The starting design was a nanobody that sat against a helix near the N-terminus of a phage tail terminator protein from Alteromonadales, reaching onto the neighbouring strand and loops. All the structures and binding effects described here came from computation, not measurement.

Target sequence, possibly a single domain of the protein: MNYLALGELLISRLTDITEFIDVLSGEQLSKVTEENLSTPAAHVVYLGDAIDKTAQGGVISKIKQRWMVVIAVQTFDSRDAQQEAGELMGKVFEQLQGWKPAPEFTNLHRESAGTPPLYKNGYGYFPLLFTTHMTIKGKRT

Starting nanobody: QVQLVETGGGLVQPGGSLRLSCTASGFTFSRRVMTWYRQAPGKQRELVAVIYYSGSYTNYTDSVRGRFTISRDNTKNMVYLQMNSLKPEDTAVYYCNVYQSSSWGQGTQVTVSS

In silico complex, binder last:
Amino acid sequence: MNYLALGELLISRLTDITEFIDVLSGEQLSKVTEENLSTPAAHVVYLGDAIDKTAQGGVISKIKQRWMVVIAVQTFDSRDAQQEAGELMGKVFEQLQGWKPAPEFTNLHRESAGTPPLYKNGYGYFPLLFTTHMTIKGKRT
Amino acid sequence: QVQLVETGGGLVQPGGSLRLSCTASGFTFSRRVMTWYRQAPGKQRELVAVIYYSGSYTNYTDSVRGRFTISRDNTKNMVYLQMNSLKPEDTAVYYCNVYQSSSWGQGTQVTVSS
């Protein structure tokens, strides 16, 4: 099992949004601050998990995963950047809100990102937070 | 725009093997999770196998696990399904697709009979 396999499902799903020049992993986002970014782009970032419940002596756990989609746009004309980001956010919501990625995951739920948009080096970054649940089964033997 | 062309089907005896190929165009293949589906006469189309775009994860429906192998070549925009130990119940039209997409190719017929 690849515990972070949802990242590939998210990238594949968001690639349906043709307005994005690229859809990238979170590793690539950390490198972008030092290179020109082709925009608009989406970055898929794993933010960790929480353990909701355990059962059968800890063999079974229900886990909530947190995934962020960061929309990046150019900010040279701030009016256009905010309008462009807003339209892309709407398309991301259509693709991801309530989406069932695969049988092992529950439908994605949107949650408040907890951070405002970030503007840096001529780009605006608009974070969207999604969560899903899964069940993990250990091997006792 | 999206085009999916399945080939490699045919008539084969039980216990035989076939290799299906899917050529994809009109989308960014190297970023997409790809699947094989099949549809037997009078039945709903069912998922057979899935492969993630890095090749790091594959999964199969239970009835084909251990007999079928999905693979891909991102440099050629191709997905493959190696089908071994074929059974009459594997008789169907086989389709490749992007996972959870509604765009379908023509499919390729696989017939397993003596």
């Amino acid at each position: 099992m690849n515990y972070l396999a949802l990242g590939e499902l998210l990238i594949s799903r968001l690639t349906d949004i043709t307005e994005f020049i690229d859809v990238l992993s979170g590793e690539q986002l950390s490198k972008v601050t030092e290179e020109n970014l082709s925009t608009p782009a989406a970055h898929v970032v794993y933010l960790g998990d929480a353990i909701d419940k355990t059962a059968q002596g800890g063999v079974i756990s229900k886990i909530k995963q947190r995934w962020m989609v960061v929309i990046a746009v150019q900010t040279f004309d701030s009016r256009d950047a905010q309008q462009e980001a807003g339209e892309l956010m709407g398309k991301v919501f259509e693709q991801l809100q309530g989406w069932k990625p695969a049988p092992e995951f529950t439908n994605l739920h949107r949650e408040s990102a907890g951070t405002p948009p970030l503007y840096k080096n001529g780009y605006g970054y608009f974070p969207l937070l999604f969560t899903t649940h899964m069940t993990i089964k250990g091997k006792r033997t | 725009q999206v085009q999916l062309v399945e080939t490699g089907g045919g008539l084969v005896q039980p216990g035989g093997s076939l290799r299906l190929s899917c050529t994809a165009s009109g989308f960014t293949f190297s970023r997409r999770v790809m699947t094989w589906y099949r549809q037997a006469p009078g039945k709903q189309r069912e998922l057979v196998a899935v492969i993630y775009y890095s090749g790091s994860y594959t999964n199969y429906t239970d009835s084909v696990r251990g007999r079928f192998t999905i693979s891909r070549d991102n440099t050629k925009n191709m997905v493959y399904l190696q089908m071994n130990s074929l059974k009459p119940e594997d008789t169907a039209v086989y389709y490749c697709n992007v996972y959870q997409s509604s765009s379908w190719g023509q499919g390729t017929q696989v017939t397993v009979s003596s």

Residues are numbered sequentially along each chain, not by an antibody convention. In the binder's CDR1, R31 lay against target I11, formed a salt bridge with D22 and hydrogen-bonded to the V23 backbone. Binder R32 engaged S12, T15 and D16 on the helix, and binder V33 covered L9 and S12. In CDR2, Y52, Y53, S54 and S56 gathered around target E8. From CDR3, Y99 and Q100 reached the target loop spanning W99 to P101.

Each candidate was made from, and compared with, the best design up to that point, called the reference.

## Candidate 1: Y99Q

Binder Y99, in CDR3, rested against target L9 and P101 and hydrogen-bonded to the P101 backbone. Relative to the reference, Y99Q made the predicted interaction much weaker, and the tyrosine stayed. The variant could not be placed reliably on the target. The ring probably filled a nonpolar space between helix and loop that a flexible, polar glutamine could not.

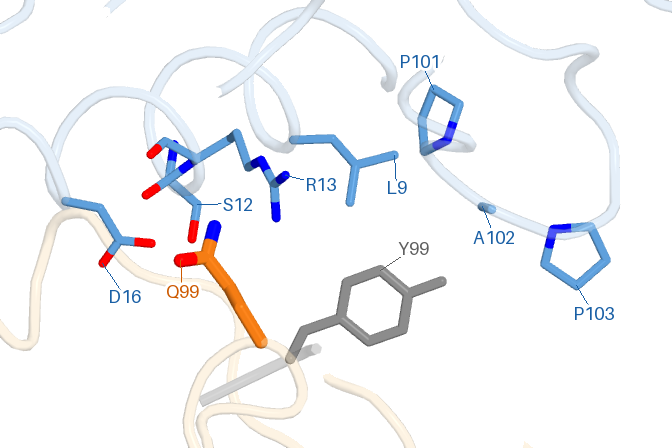
Y99Q laid onto the reference pose near target L9, R13 and P101, with the old side chain gray, the new one orange and target residues blue. Throughout, dashed lines are the polar contacts of just the one model drawn; the text goes by what most predictions agree on, which may be fewer bonds.

## Candidate 2: R32K

In CDR1, R32 lay along target S12 and T15, hydrogen-bonded to the side chain and backbone of S12, and formed a salt bridge with D16. Following R32K, the binder was expected to hold the target less tightly, so the reference stood. No trustworthy bound arrangement emerged. Since lysine kept the positive charge, the loss suggested a need for arginine's flat guanidinium group, which can donate hydrogen bonds in several directions.

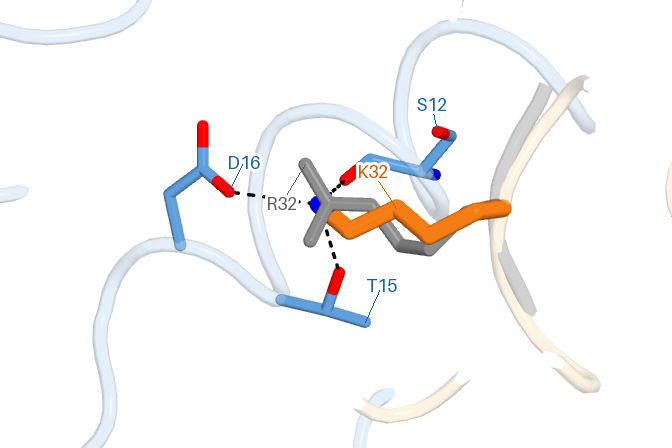
R32K beside target S12, T15 and D16.

## Candidate 3: S54N

Binder S54, in CDR2, hydrogen-bonded to target E8 through its backbone and its hydroxyl. There was reason to expect far weaker binding with S54N, and it was dropped. The modelled complex was too uncertain to show new contacts. Asparagine can also donate hydrogen bonds, so the trouble may have been its extra bulk where the loop closed around the glutamate.

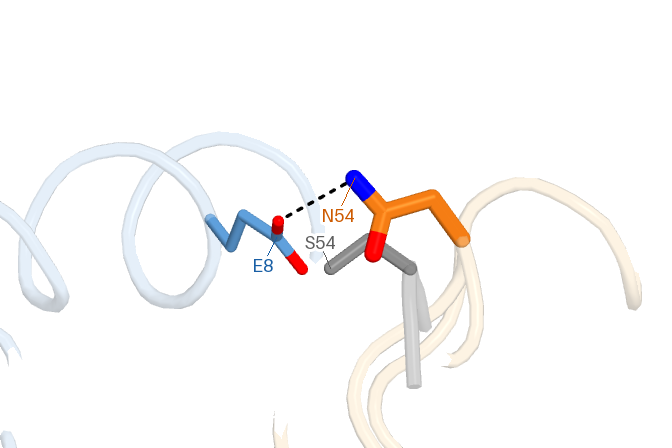
S54N beside target E8.

## Candidate 4: F29V

Binder F29 belonged to CDR1 but had no persistent contact with the target. Against the reference, F29V was predicted to leave binding about the same, and it was not carried forward. Valine made no lasting contact either. Elsewhere, binder R32 lost its packing against target S12, and binder S56 its hydrogen bond to E8, apparently at little cost.

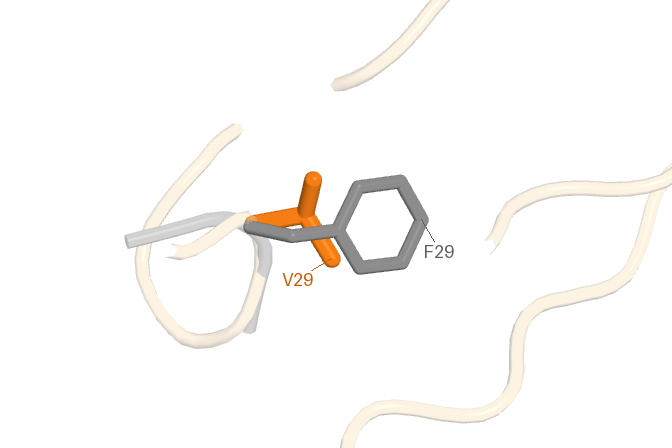
F29V, with no target residue close enough to be drawn.

## Candidate 5: Y57Q

Binder Y57, in CDR2, had no steady partner on the target. For the Y57Q variant, the computed interface bound better, and this became the reference. Q57 hydrogen-bonded to target N2, in the loop preceding the helix, while the bond from binder S56 to target E8 disappeared. A smaller polar side chain seemed better placed than the tyrosine to meet the asparagine's amide, extending the interface at its edge.

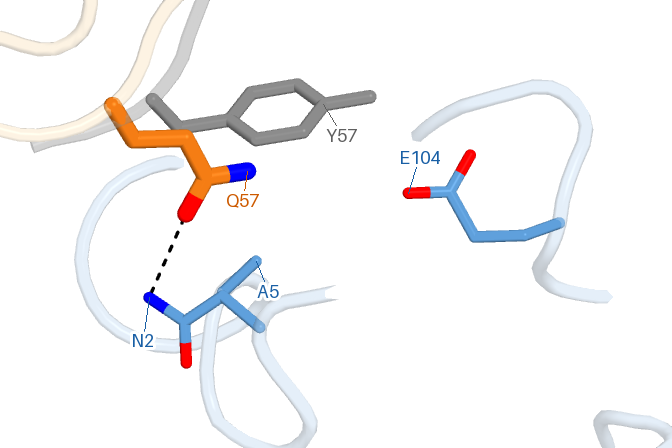
Y57Q with target N2, A5 and E104.

## Candidate 6: R32N

In the new reference, binder R32 still spanned target S12, T15 and D16. Incorporating R32N was predicted to reduce affinity sharply, and arginine was retained. The variant had no dependable position on the target. Asparagine is neutral and much shorter, so it gave up the salt bridge and probably could not stretch along this part of the helix.

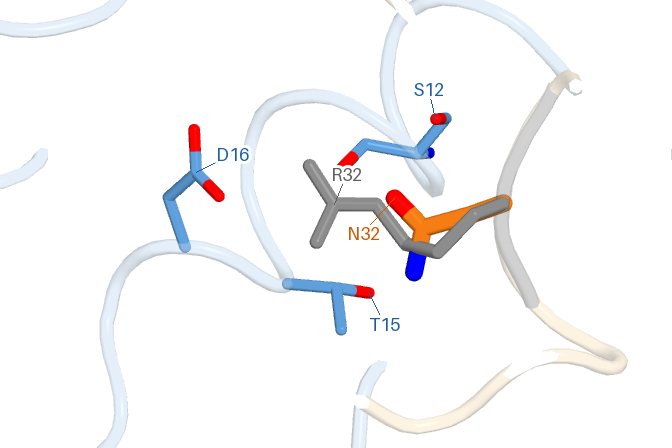
R32N laid onto the reference pose, with target S12, T15 and D16.

## Candidate 7: Y52K

The ring of binder Y52, in CDR2, lay over target A5, E8 and L9. Relative to the reference, Y52K made the modelled interaction far weaker and was set aside. Its contacts could not be assigned with confidence. Although lysine might in principle pair with E8, the alanine and leucine offered a nonpolar surface, which likely suited a broad ring better than a charge.

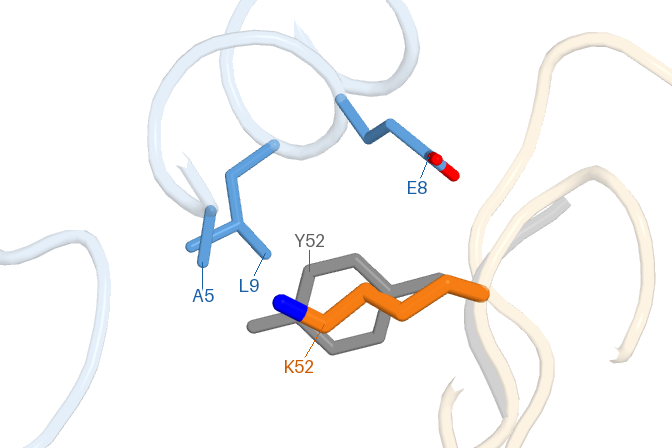
Y52K laid onto the reference pose, with target A5, E8 and L9.

## Candidate 8: R32Q

This substitution put glutamine in place of the binder arginine that linked target S12 and D16 across T15. Following R32Q, the nanobody was predicted to bind much less tightly, and the reference was unchanged. No convincing complex was obtained. Glutamine reaches farther than asparagine, but a longer neutral amide apparently still could not stand in for the charged guanidinium.

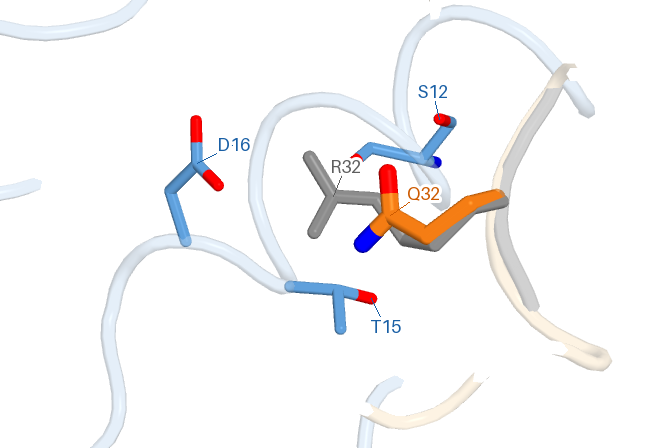
R32Q laid onto the reference pose, with target S12, T15 and D16.

## Candidate 9: Y53R

Binder Y53, in CDR2, leaned on target E8 and I11, while its backbone hydrogen-bonded to E8. There was reason to expect much weaker binding from Y53R, and it was not kept. How the variant would sit remained unresolved. One plausible reading was that this side chain mainly covered I11 and the carbon stem of E8, a poor setting for a charged group.

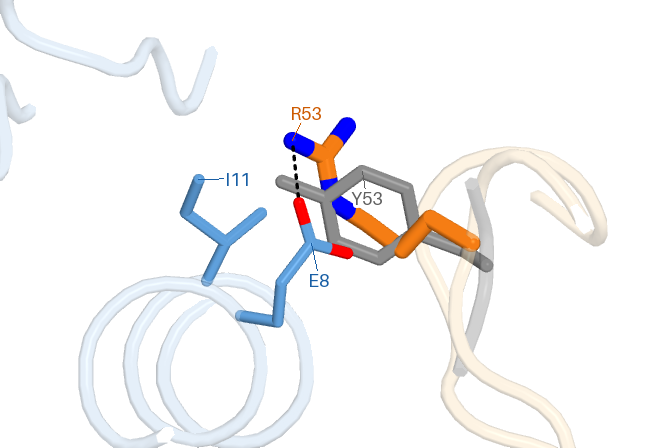
Y53R beside target E8 and I11.

## Candidate 10: Q57T

Binder Q57 held the hydrogen bond to target N2. Against the reference, Q57T was predicted to give an essentially unchanged binder, so glutamine remained. Threonine also hydrogen-bonded to N2. The position seemed to want a modest polar partner for that asparagine, with either an amide or a hydroxyl able to serve.

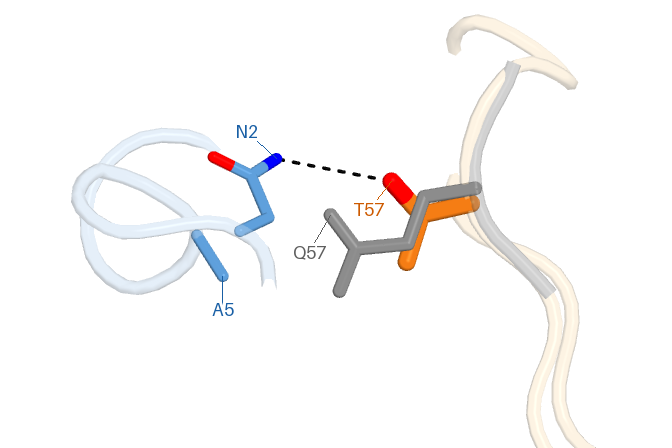
Q57T with target N2 and A5.

## Candidate 11: R32Y

Here tyrosine replaced binder R32, with its hydrogen bonds to target S12, contact with T15 and salt bridge to D16. For the R32Y variant, the interface was computed to bind far worse, and arginine stayed. The binder's placement was too doubtful to interpret. Tyrosine offered bulk and a hydroxyl, but presumably lacked the charge and flexibility to satisfy S12 and D16 together.

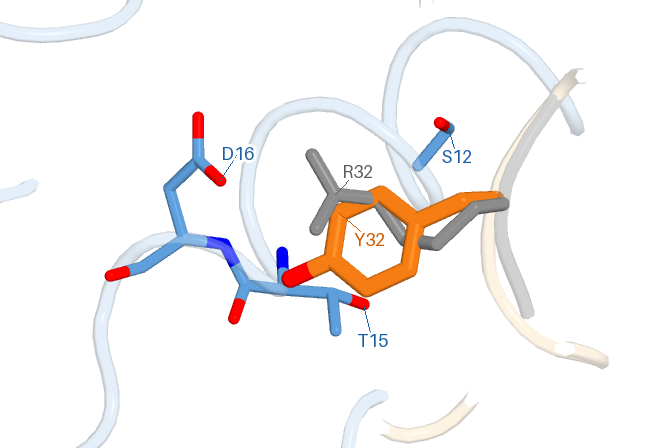
R32Y laid onto the reference pose, with target S12, T15 and D16.

## Candidate 12: R31A

Binder R31 reached from CDR1 to the target strand, forming a salt bridge with D22 and a hydrogen bond to the V23 backbone. Incorporating R31A was expected to reduce affinity, and the reference held. Alanine only grazed target I11, S12 and T15. The loss most likely came from cutting the polar links to the strand, which a methyl group could neither reach nor replace.

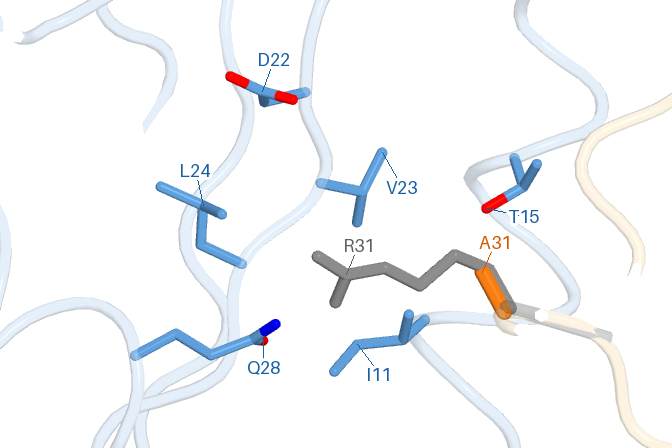
R31A with target I11, T15, D22 and V23.

## Candidate 13: Y53W

This substitution enlarged the aromatic side chain at binder position 53, which rested on target E8 and I11. Relative to the reference, Y53W made the predicted interaction weaker and was not adopted. Tryptophan kept the packing and the backbone hydrogen bond, and even added a side-chain hydrogen bond to E8. The contacts therefore did not explain the result, though the larger ring may have fitted less comfortably.

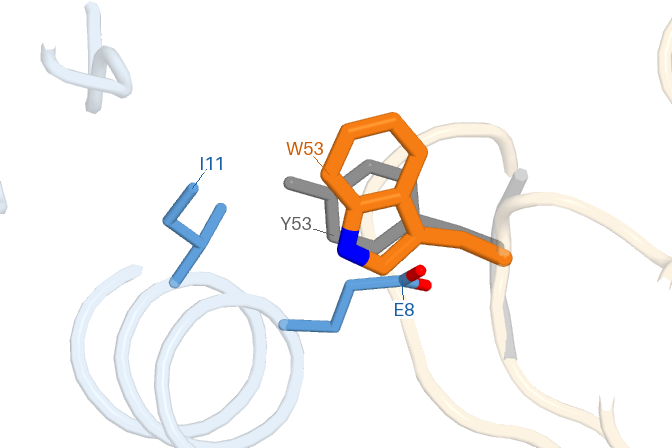
Y53W beside target E8 and I11.

## Candidate 14: T28K

Binder T28, in CDR1, only brushed target T15. Following T28K, the nanobody was predicted to bind more tightly, and this candidate, also carrying Q57, became the reference. Lysine lay against T15 and hydrogen-bonded to the backbone of target I21. Length was the likely advantage, letting the methylene chain cover the threonine while the amino group reached the loop beyond the helix.

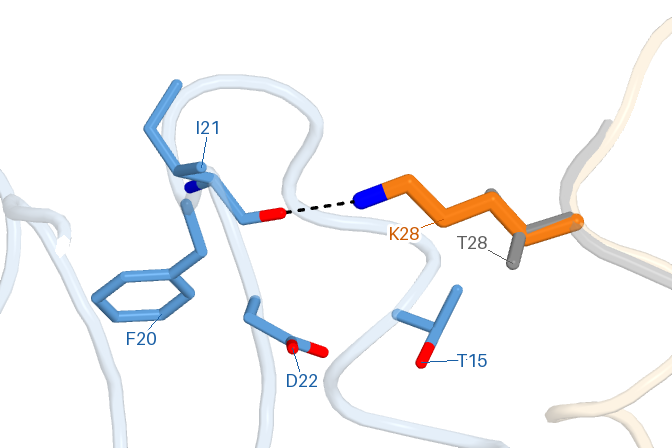
T28K with target T15, F20, I21 and D22.

## Candidate 15: Y53R

With K28 now present, arginine was again substituted for binder Y53, which still contacted target E8 and I11. There was reason to expect that Y53R made binding far weaker, and it was discarded. This time the contacts could be read. R53 kept the packing and backbone hydrogen bond and formed a salt bridge with E8. Binder S54 lost its side-chain bond to E8, and binder Q100 gained one to the target's P101 backbone. The salt bridge apparently did not repay the cost of bringing a charge against I11.

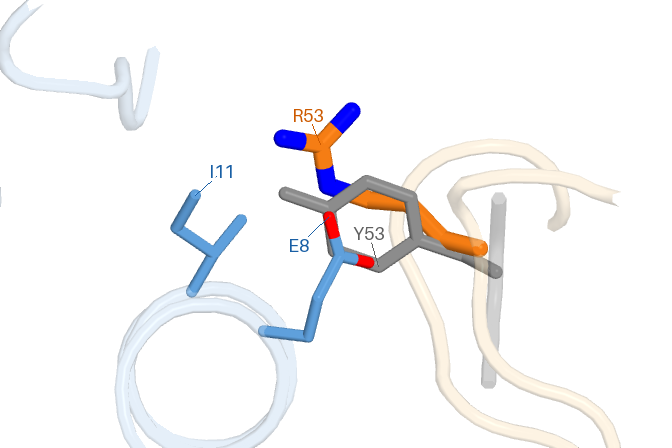
Y53R in the K28 background, beside target E8 and I11.

## Candidate 16: Y53L

Leucine was next to replace the binder's Y53 ring over target E8 and I11. Against the reference, Y53L was predicted to give a better binder, and it was carried forward with K28 and Q57. L53 preserved the packing and the backbone hydrogen bond to E8. Binder R31 now rested against target I11 and T15, and binder Q100 bonded to the P101 backbone, although binder S54 lost its hydrogen bonds to E8. A compact nonpolar side chain may have let the binder settle more snugly, but the local fit could not be separated from those wider shifts.

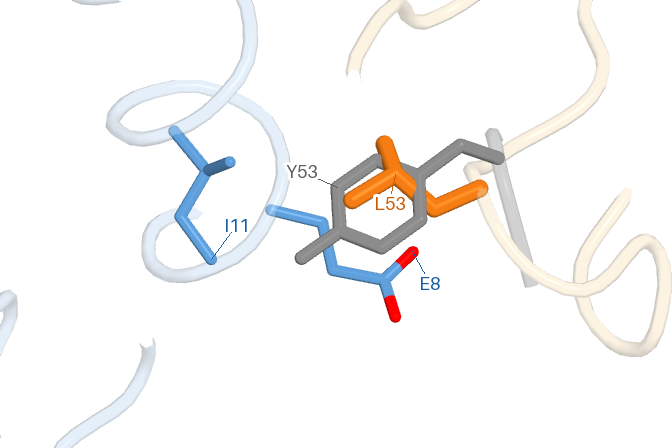
Y53L beside target E8 and I11.

## Candidate 17: L53K

Binder L53 now covered target E8 and I11, with its backbone bonded to E8. For the L53K variant, the interface was predicted to bind much worse, so leucine stayed. No reliable bound geometry was found. Together with the arginine results, this suggested that the site disfavoured a long, positively charged side chain despite the nearby glutamate.

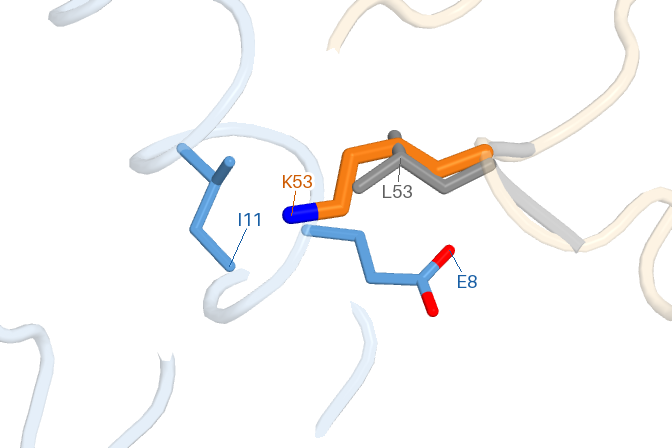
L53K laid onto the reference pose, with target E8 and I11.

## Candidate 18: R32W

Binder R32 still lay along target S12 and T15, hydrogen-bonded to S12 and paired with D16. Incorporating R32W was computed to reduce affinity greatly, and the reference stood. Tryptophan remained against S12 and T15 and hydrogen-bonded to D16, but the salt bridge and the bonds to S12 were gone. Covering the same surface seemed insufficient without arginine's polar network.

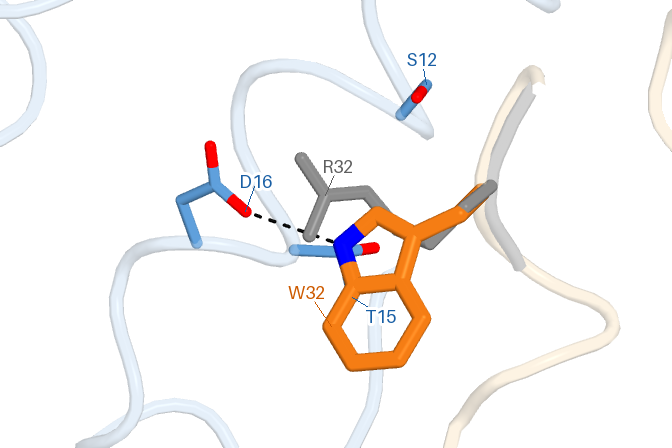
R32W beside target S12, T15 and D16.

## The final design and what the target favoured

The best design overall was candidate 16, which combined T28K, Y53L and Y57Q. It was predicted to bind far better than the starting nanobody, with a confidently modelled interface.

Final nanobody: QVQLVETGGGLVQPGGSLRLSCTASGFKFSRRVMTWYRQAPGKQRELVAVIYLSGSQTNYTDSVRGRFTISRDNTKNMVYLQMNSLKPEDTAVYYCNVYQSSSWGQGTQVTVSS

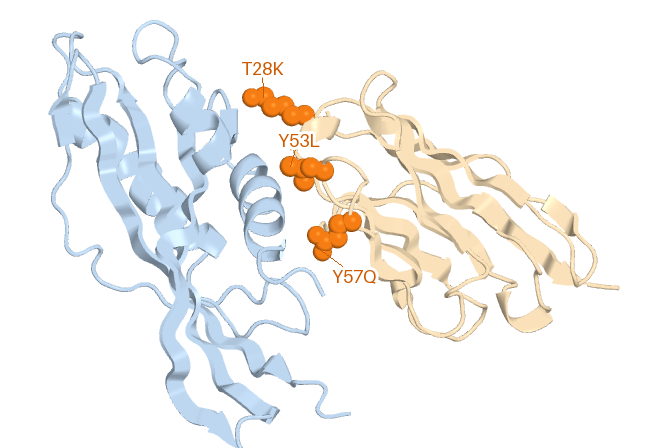
The whole final complex, with the target pale blue, the binder pale orange and the side chains that differ from the start as orange spheres.

The predictions favoured long, basic CDR1 side chains around the far end of the target helix. Binder position 32 needed arginine to join target S12 and D16; lysine fell short, and amides and aromatics fell far short. Arginine at binder position 31 tied in target D22 and V23, and lysine at position 28 reached T15 and the I21 backbone.

Over target A5, L9 and I11, the predictions favoured uncharged packing, with tyrosine at binder positions 52 and 99 and a compact leucine at 53. At the edge, glutamine or threonine at binder position 57 supplied a hydrogen bond to target N2. Binder V33 and Q100 also formed part of the interface, but were never varied.

The substitutions to avoid, on these predictions, were replacing R32, trimming R31 to alanine, exchanging the Y99 ring for glutamine, adding bulk at 53 or 54, and placing a positive charge at 52 or 53, however close target E8 lay.